Mutating a minibinder against an SCP2 domain-containing protein

Our target is an SCP2 domain-containing protein from Chloroflexota.

Target sequence: MATREELREALADYVKRGQANERVRRTLKNWNCVMHLQAEDVPGASFTMTITDGELGEIQDGLVGDAADLIIRGNSEDLANIFWGDENPASNYMQGAIKVQGSQDDVMRLDAMAMFIFLDR

Starting minibinder: SARKRVRKAFREVVEKIAKVYEENKEKLKTVDDMELYAMYRLVKAALAVLFKYADKVSEDVIKEIAKKSYEKALRELERLIAQ

Backbone model:
């Protein structure tokens, strides 16, 4: 189990790596997306990540906004391991505990971003 | 659990693909993003099916399908490297 602070740190590092990755930046181009992330096993471990026209914004604490385009739910350890880039990103589909809700296009862009960050780890 | 076995088998596949990618990174720099992603999707498609039916397939079937998905992805990656 990861703590709230460990997960936040992992997300912040993930954002930093994404901004530095050319393939990720191309994937994010012309994309606007509000993402809510929830660690279901850790109270208060909820975060919002916003992409505005290809720019990854700062991680915000809590579920900011009335709704999200992507909702990602899972246990804290699995979420942290994906965002630190030390683990196989395909595990977010494999465990059944990680659920991704959103349009097919938004899910595909999230999936591509995760793959490119993992490949350049 | 059955799902855990599927995860383990495909973790190994994706790690092997990542190693080939890293070894050929310079040649792959100019490859179209969506072609590279499509190569990766061959693995994820097989994983999604097996994960859905994990309780109903043997460990040998899991390993064989993981091996075949790796072989397909590797062939595609090798094609991309050779362009």
């Amino acid at each position: 189990m990861a703590t709230r602070e460990e997960l936040r740190e992992a997300l912040a590092d993930y954002v930093k790596r994404g901004q530095a990755n050319e393939r990720v930046r191309r994937t994010l181009k012309n994309w606007n997306c509000v993402m809510h992330l929830q660690a279901e096993d850790v109270p208060g471990a909820s975060f919002t990540m916003t992409i505005t026209d290809g720019e990854l914004g700062e991680i915000q604490d809590g579920l900011v906004g009335d709704a999200a385009d992507l909702i990602i739910r899972g246990n804290s350890e699995d979420l942290a391991n994906i965002f630190w880039g030390d683990e196989n990103p395909a595990s977010n589909y494999m465990q059944g505990a990680i659920k991704v809700q959103g349009s097919q296009d938004d899910v595909m862009r999230l999936d591509a971003m995760a793959m490119f960050i993992f490949l350049d780890r | 659990s059955a799902r855990k076995r599927v995860r383990k088998a495909f973790r190994e596949v994706v790690e092997k693909i990542a190693k080939v990618y890293e070894e050929n990174k310079e040649k792959l720099k100019t490859v179209d993003d969506m072609e590279l992603y499509a190569m990766y999707r061959l693995v994820k498609a097989a994983l999604a099916v097996l994960f859905k039916y994990a309780d109903k397939v043997s460990e040998d079937v899991i390993k064989e399908i993981a091996k075949k998905s790796y072989e397909k992805a590797l062939r595609e990656l090798e094609r991309l490297i050779a362009q």

Every structure here is computed, and every outcome comes from comparing predictions rather than measurements.

1. We begin with D32S, and predicted binding goes sharply downward. The binder's loop residue D32 only grazes target R23, yet with serine the model finds no reliable placement for the binder. So faint a contact doesn't explain the loss; perhaps aspartate steadies the start of helix 2.

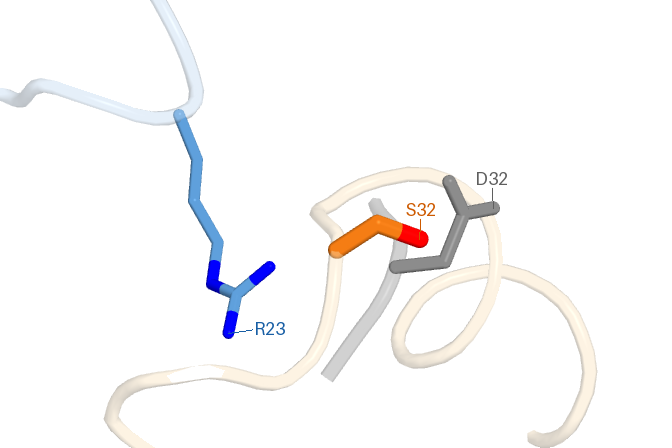
D32S is overlaid on the parent's pose near target R23, with the old side chain gray, the new one orange and target residues blue. Throughout, dashed lines are the polar contacts of just the one model drawn; a bond that most other predictions lack is treated as absent in the text.

2. Our model suggests that Y37W/L47H, both in helix 2, hinders recognition of the target. Tryptophan still rests against target D111, A112 and M115, but gives up tyrosine's contact with M108 and hydrogen bond to D111. That may be the cost, although H47 changes things too, settling against target S91.

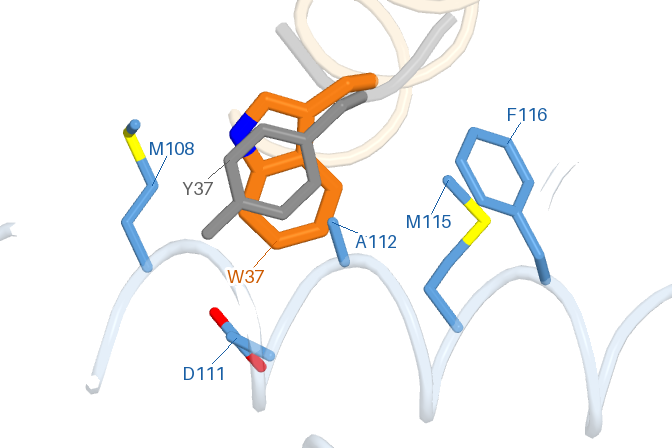
Y37W is shown with target M108, D111, A112 and M115.

3. Under V14L/Y40K, predicted binding is severely impaired. In the parent sequence, V14 on helix 1 meets target N88 and F118, while Y40 on helix 2 covers target M115. The candidate has no dependable pose; leucine may crowd its site, or lysine may bring charge onto a nonpolar surface.

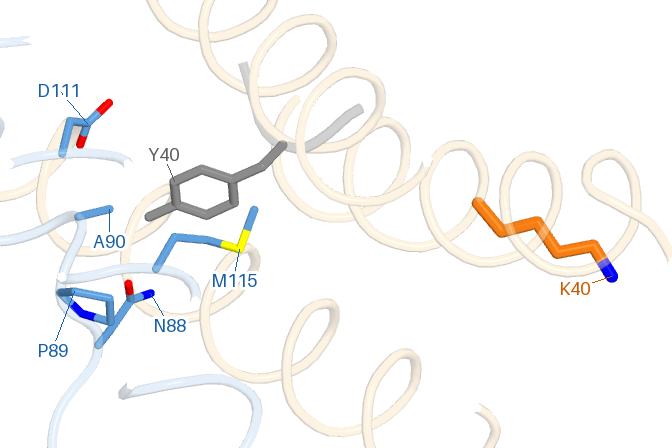
Y40K is overlaid on the parent's pose near target N88, D111 and M115.

4. For L28I/V31F, expected affinity declines steeply from the parent sequence. Both binder positions, around the end of helix 1, originally make backbone hydrogen bonds to target R23. The placement is now uncertain, possibly because the new side chains distort this turn.

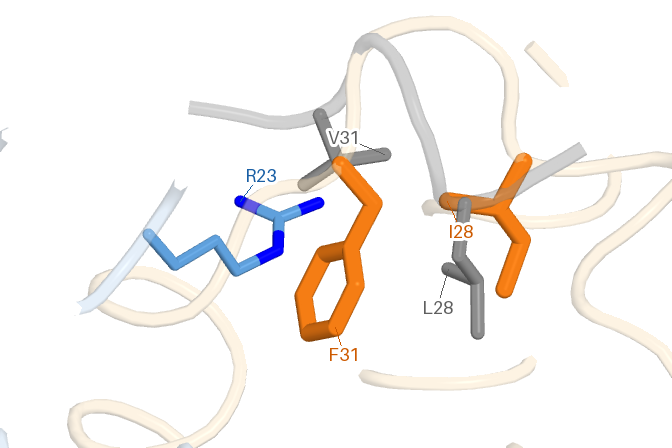
L28I/V31F is overlaid on the parent's pose beside target R23.

5. Next is Y21M/F51E, and predicted binding falls a long way, with no clear pose. Methionine lacks the hydroxyl through which Y21 bonds to target D120, and glutamate puts charge where F51 lay against target Q95 and G96. Either could be responsible.

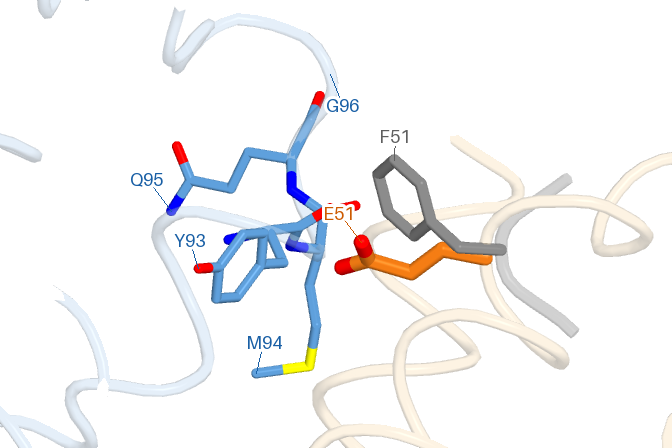
F51E is overlaid on the parent's pose near target Y93, M94, Q95 and G96.

6. The model suggests that V14R/Y21K greatly hinders recognition, and it cannot place the binder with confidence. These helix 1 positions face target F118 and L119, respectively, a hydrophobic patch that probably accommodates charged side chains poorly.

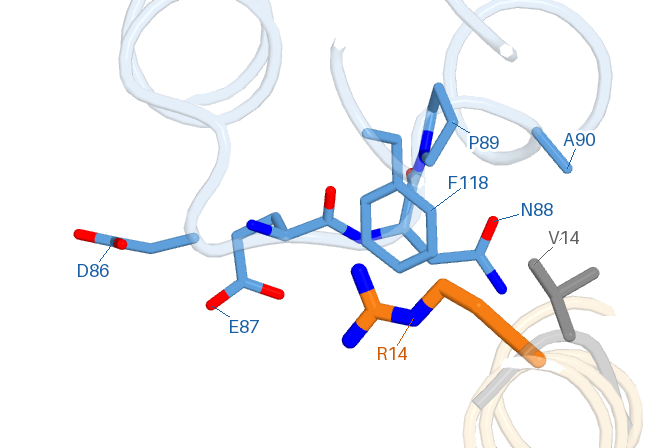
V14R is overlaid on the parent's pose near target D86, E87, N88 and F118.

7. With R7E/L36E, modelled binding is badly impaired and the pose is unresolved. In the parent sequence, R7 touches target S91, and L36 lies against target R23 and F116. Burying a carboxylate beside that phenylalanine is a plausible penalty, though the charge reversal at binder position 7 may contribute.

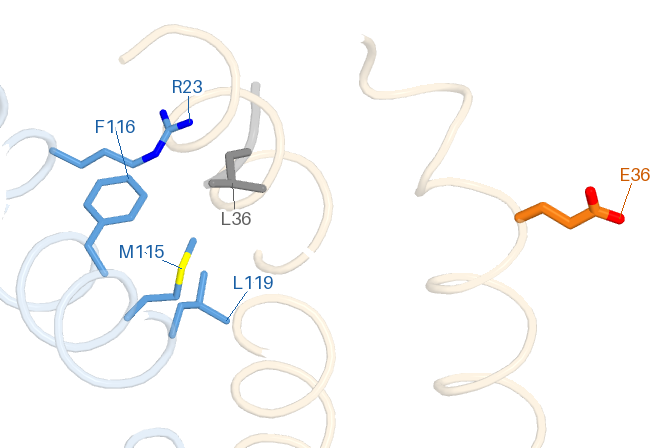
L36E is overlaid on the parent's pose among target R23, M115, F116 and L119.

8. A18L/Y21L brings a large decline in predicted affinity, and no trustworthy pose. The binder's small A18 just reaches target F118, L119 and R121, so leucine may not fit there. L21, meanwhile, stays hydrophobic but cannot supply tyrosine's hydrogen bond to target D120.

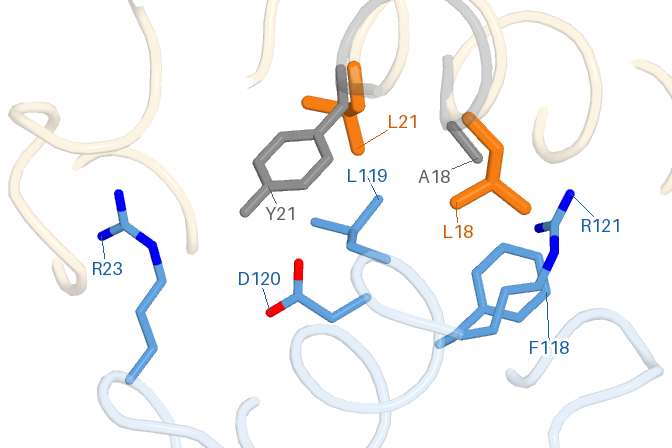
A18L/Y21L is overlaid on the parent's pose near target F118, L119, D120 and R121.

9. For D33N/R41S, the direction of predicted binding is downward. On helix 2, D33 forms salt bridges with target R23 and R26, while R41 only brushes target D111. Both binder charges disappear, and without a reliable pose we cannot say which change matters.

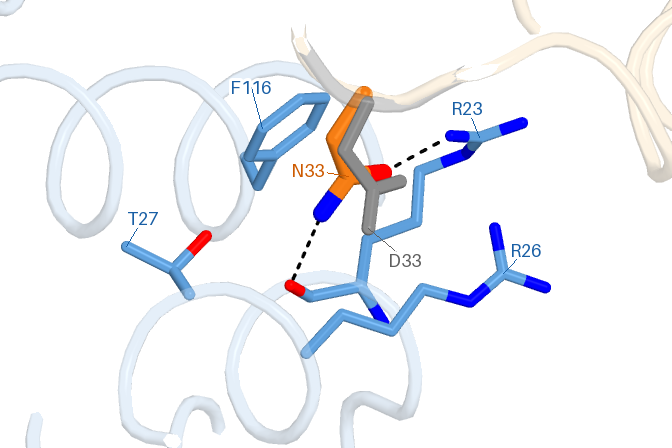
D33N is shown with target R23, R26, T27 and F116.

10. Our model suggests that E22R enhances recognition. On helix 1, E22 has no consistent partner, whereas arginine hydrogen-bonds to the backbone of target L119 and R121, and binder A18 now nestles against L119. A long, positive hydrogen-bond donor seems to suit the carbonyls at the end of this target helix. This candidate becomes the parent sequence.

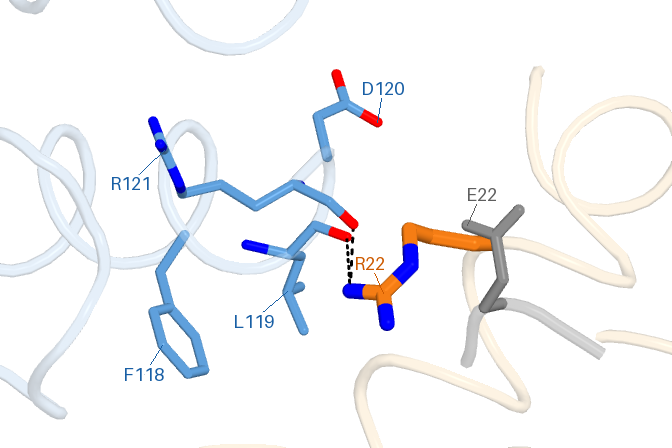
E22R is shown with target F118, L119, D120 and R121.

11. Under L28F, computed binding is heavily impaired, leaving the placement in doubt. L28 engages target R23 through a backbone hydrogen bond, so the effect is probably indirect: the bulky ring may disturb the turn that presents that backbone.

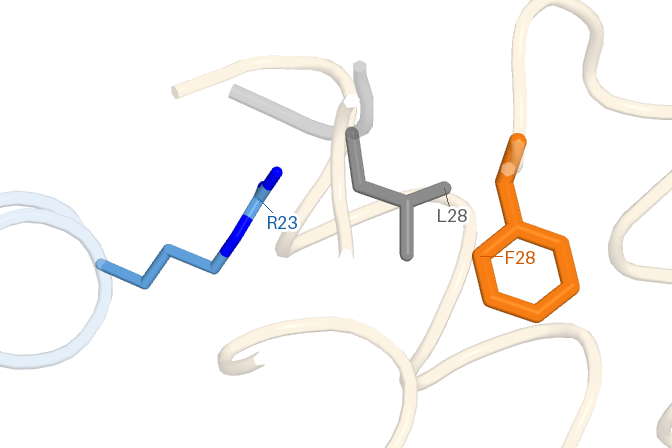
L28F is overlaid on the parent's pose beside target R23.

12. For D33N/R41Q, expected affinity improves over the parent sequence. N33 trades the salt bridges for hydrogen bonds to target T27 and R23, including the latter's backbone, and binder K29 gains a backbone hydrogen bond to target R26. Q41 remains marginal beside target D111. Candidate 9 also carries N33 but differs at positions 22 and 41, so context appears to matter. We carry both mutations forward.

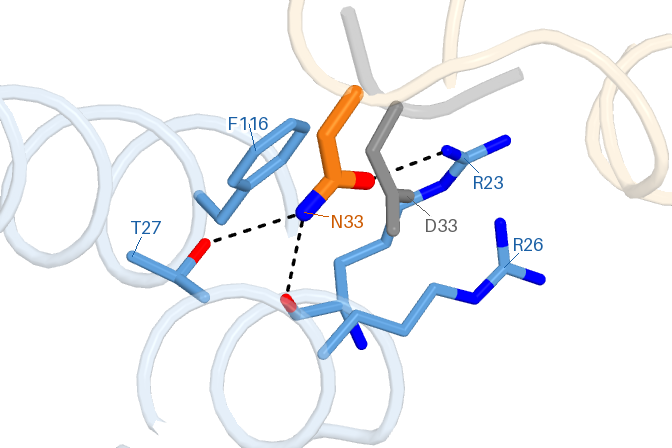
D33N is shown among target R23, R26, T27 and F116.

13. With R22Q/Y40W, predicted binding moves sharply downward and no convincing pose emerges. Glutamine lacks arginine's charge and reach toward the target backbone, while tryptophan lacks the hydroxyl of Y40, which in this parent sequence bonds to target N88. This pair alone cannot separate the effects.

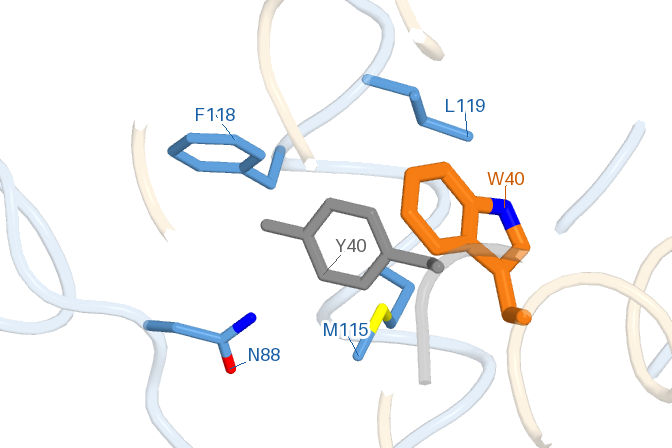
Y40W is shown with target N88, M115, F118 and L119.

14. The model suggests that R7Y/Y21H strongly hinders recognition. Y7 gains a hydrogen bond to target E87 and contacts with S91 and M94. However, H21 scarcely reaches target L119, and binder R22 loses its bond to that residue's backbone. The loosening around L119 seems to outweigh the gains.

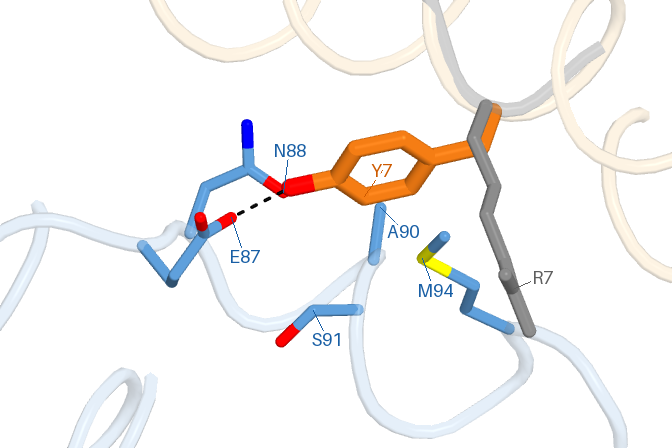
R7Y is shown near target E87, S91 and M94, with the parent laid onto the candidate's pose.

15. Under K44A/F51E, predicted binding is roughly preserved. Alanine removes the salt bridge to target D111, binder L47 slips off target A90, and E51 gains hydrogen bonds to target S91 and Q95. These helix 2 changes may cancel, or each may matter little. The parent sequence stays.

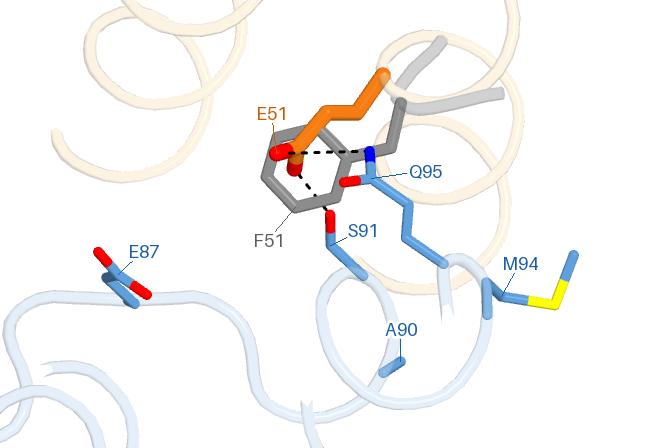
F51E is shown with target S91, M94 and Q95.

16. R22E gives a steep decline in computed affinity. Restoring glutamate removes arginine's bonds to the target backbone and sets a negative charge near target D120; binder E15 also loses its salt bridge to target R121. Repulsion probably compounds the lost bonds.

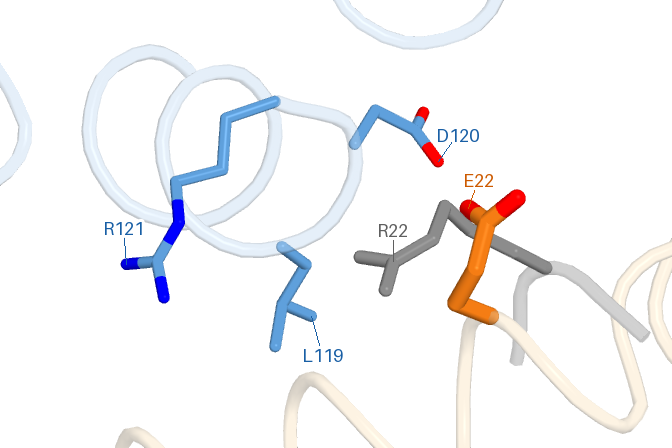
R22E is shown with target L119, D120 and R121.

17. For R3D/D32E, predicted binding heads far downward, with an uncertain pose. R3 has no lasting target contact and D32 only skims target R23, so the interface offers little explanation. Together with candidate 1, this hints that the binder's loop needs aspartate's particular geometry.

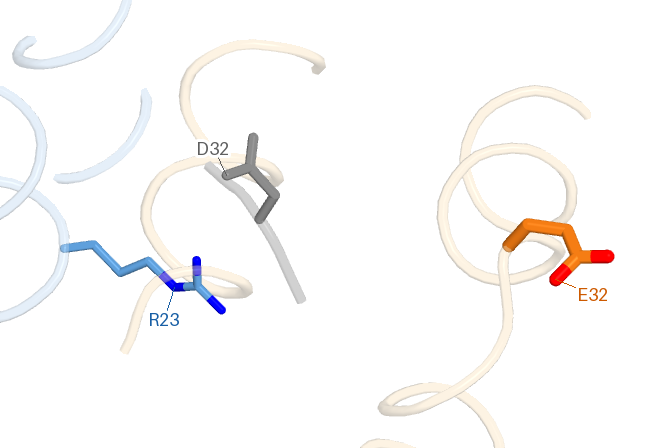
D32E is overlaid on the parent's pose beside target R23.

18. Our model suggests that Y40W/K44Q enhances recognition. W40 keeps target M115 and extends over F118 and L119. Q44 gives up the salt bridge to target D111, touches A90 and takes over from Y40 in bonding to target N88. Binder L47 and F51 lose their contacts with target A90 and M94, respectively. The mutations look complementary, and we keep both; candidate 13 may suffer from losing R22, lacking Q44, or both.

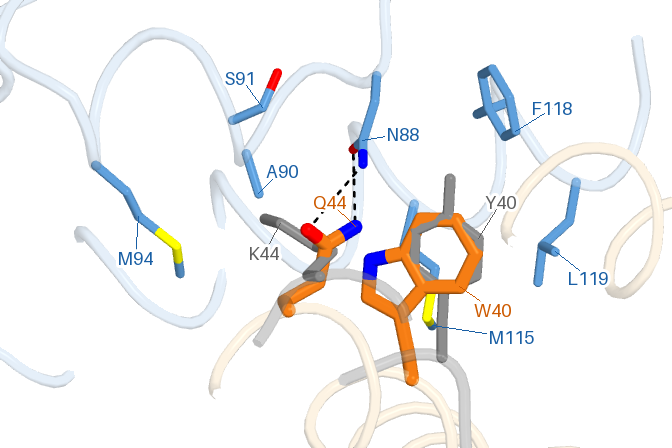
Y40W/K44Q is shown with target N88, A90, M115, F118 and L119.

The best design overall carries E22R/D33N/Y40W/R41Q/K44Q. It has a confidently modelled interface and is predicted to bind far better than the starting design.

Final sequence: SARKRVRKAFREVVEKIAKVYRENKEKLKTVDNMELYAMWQLVQAALAVLFKYADKVSEDVIKEIAKKSYEKALRELERLIAQ

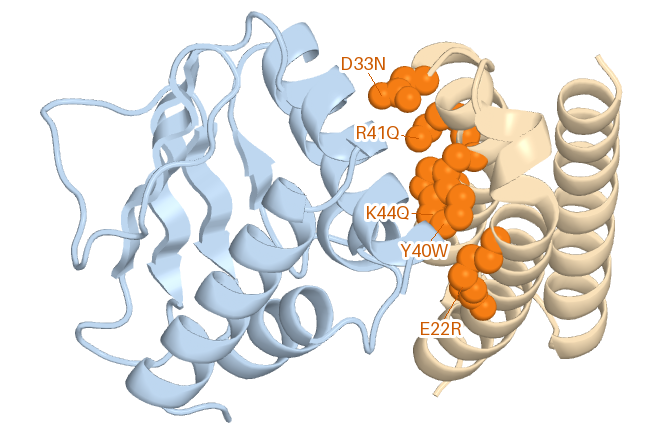
The final complex shows the target in pale blue and the binder in pale orange, with mutated side chains as orange spheres.

So what does this target want? The predictions favor hydrophobic cover for its helix from M108 to L119, supplied by binder V14, A18, Y21, M34, L36, Y37 and W40. At the target's L119 to R121 end, they favor arginine at binder position 22, the one gain isolated by a single mutation, alongside salt bridges from binder E15 and K25. Neutral amides suit the polar edges in the combinations tested: N33, introduced with Q41, faces target R23 and T27, and Q44, introduced with W40, faces target N88.

The predictions argue against glutamate at binder position 22, phenylalanine at 28 and replacing D32. Less certainly, since these mutations come in pairs, they discourage charge at 14, 36 or 40 and giving up the tyrosines at 21 and 37.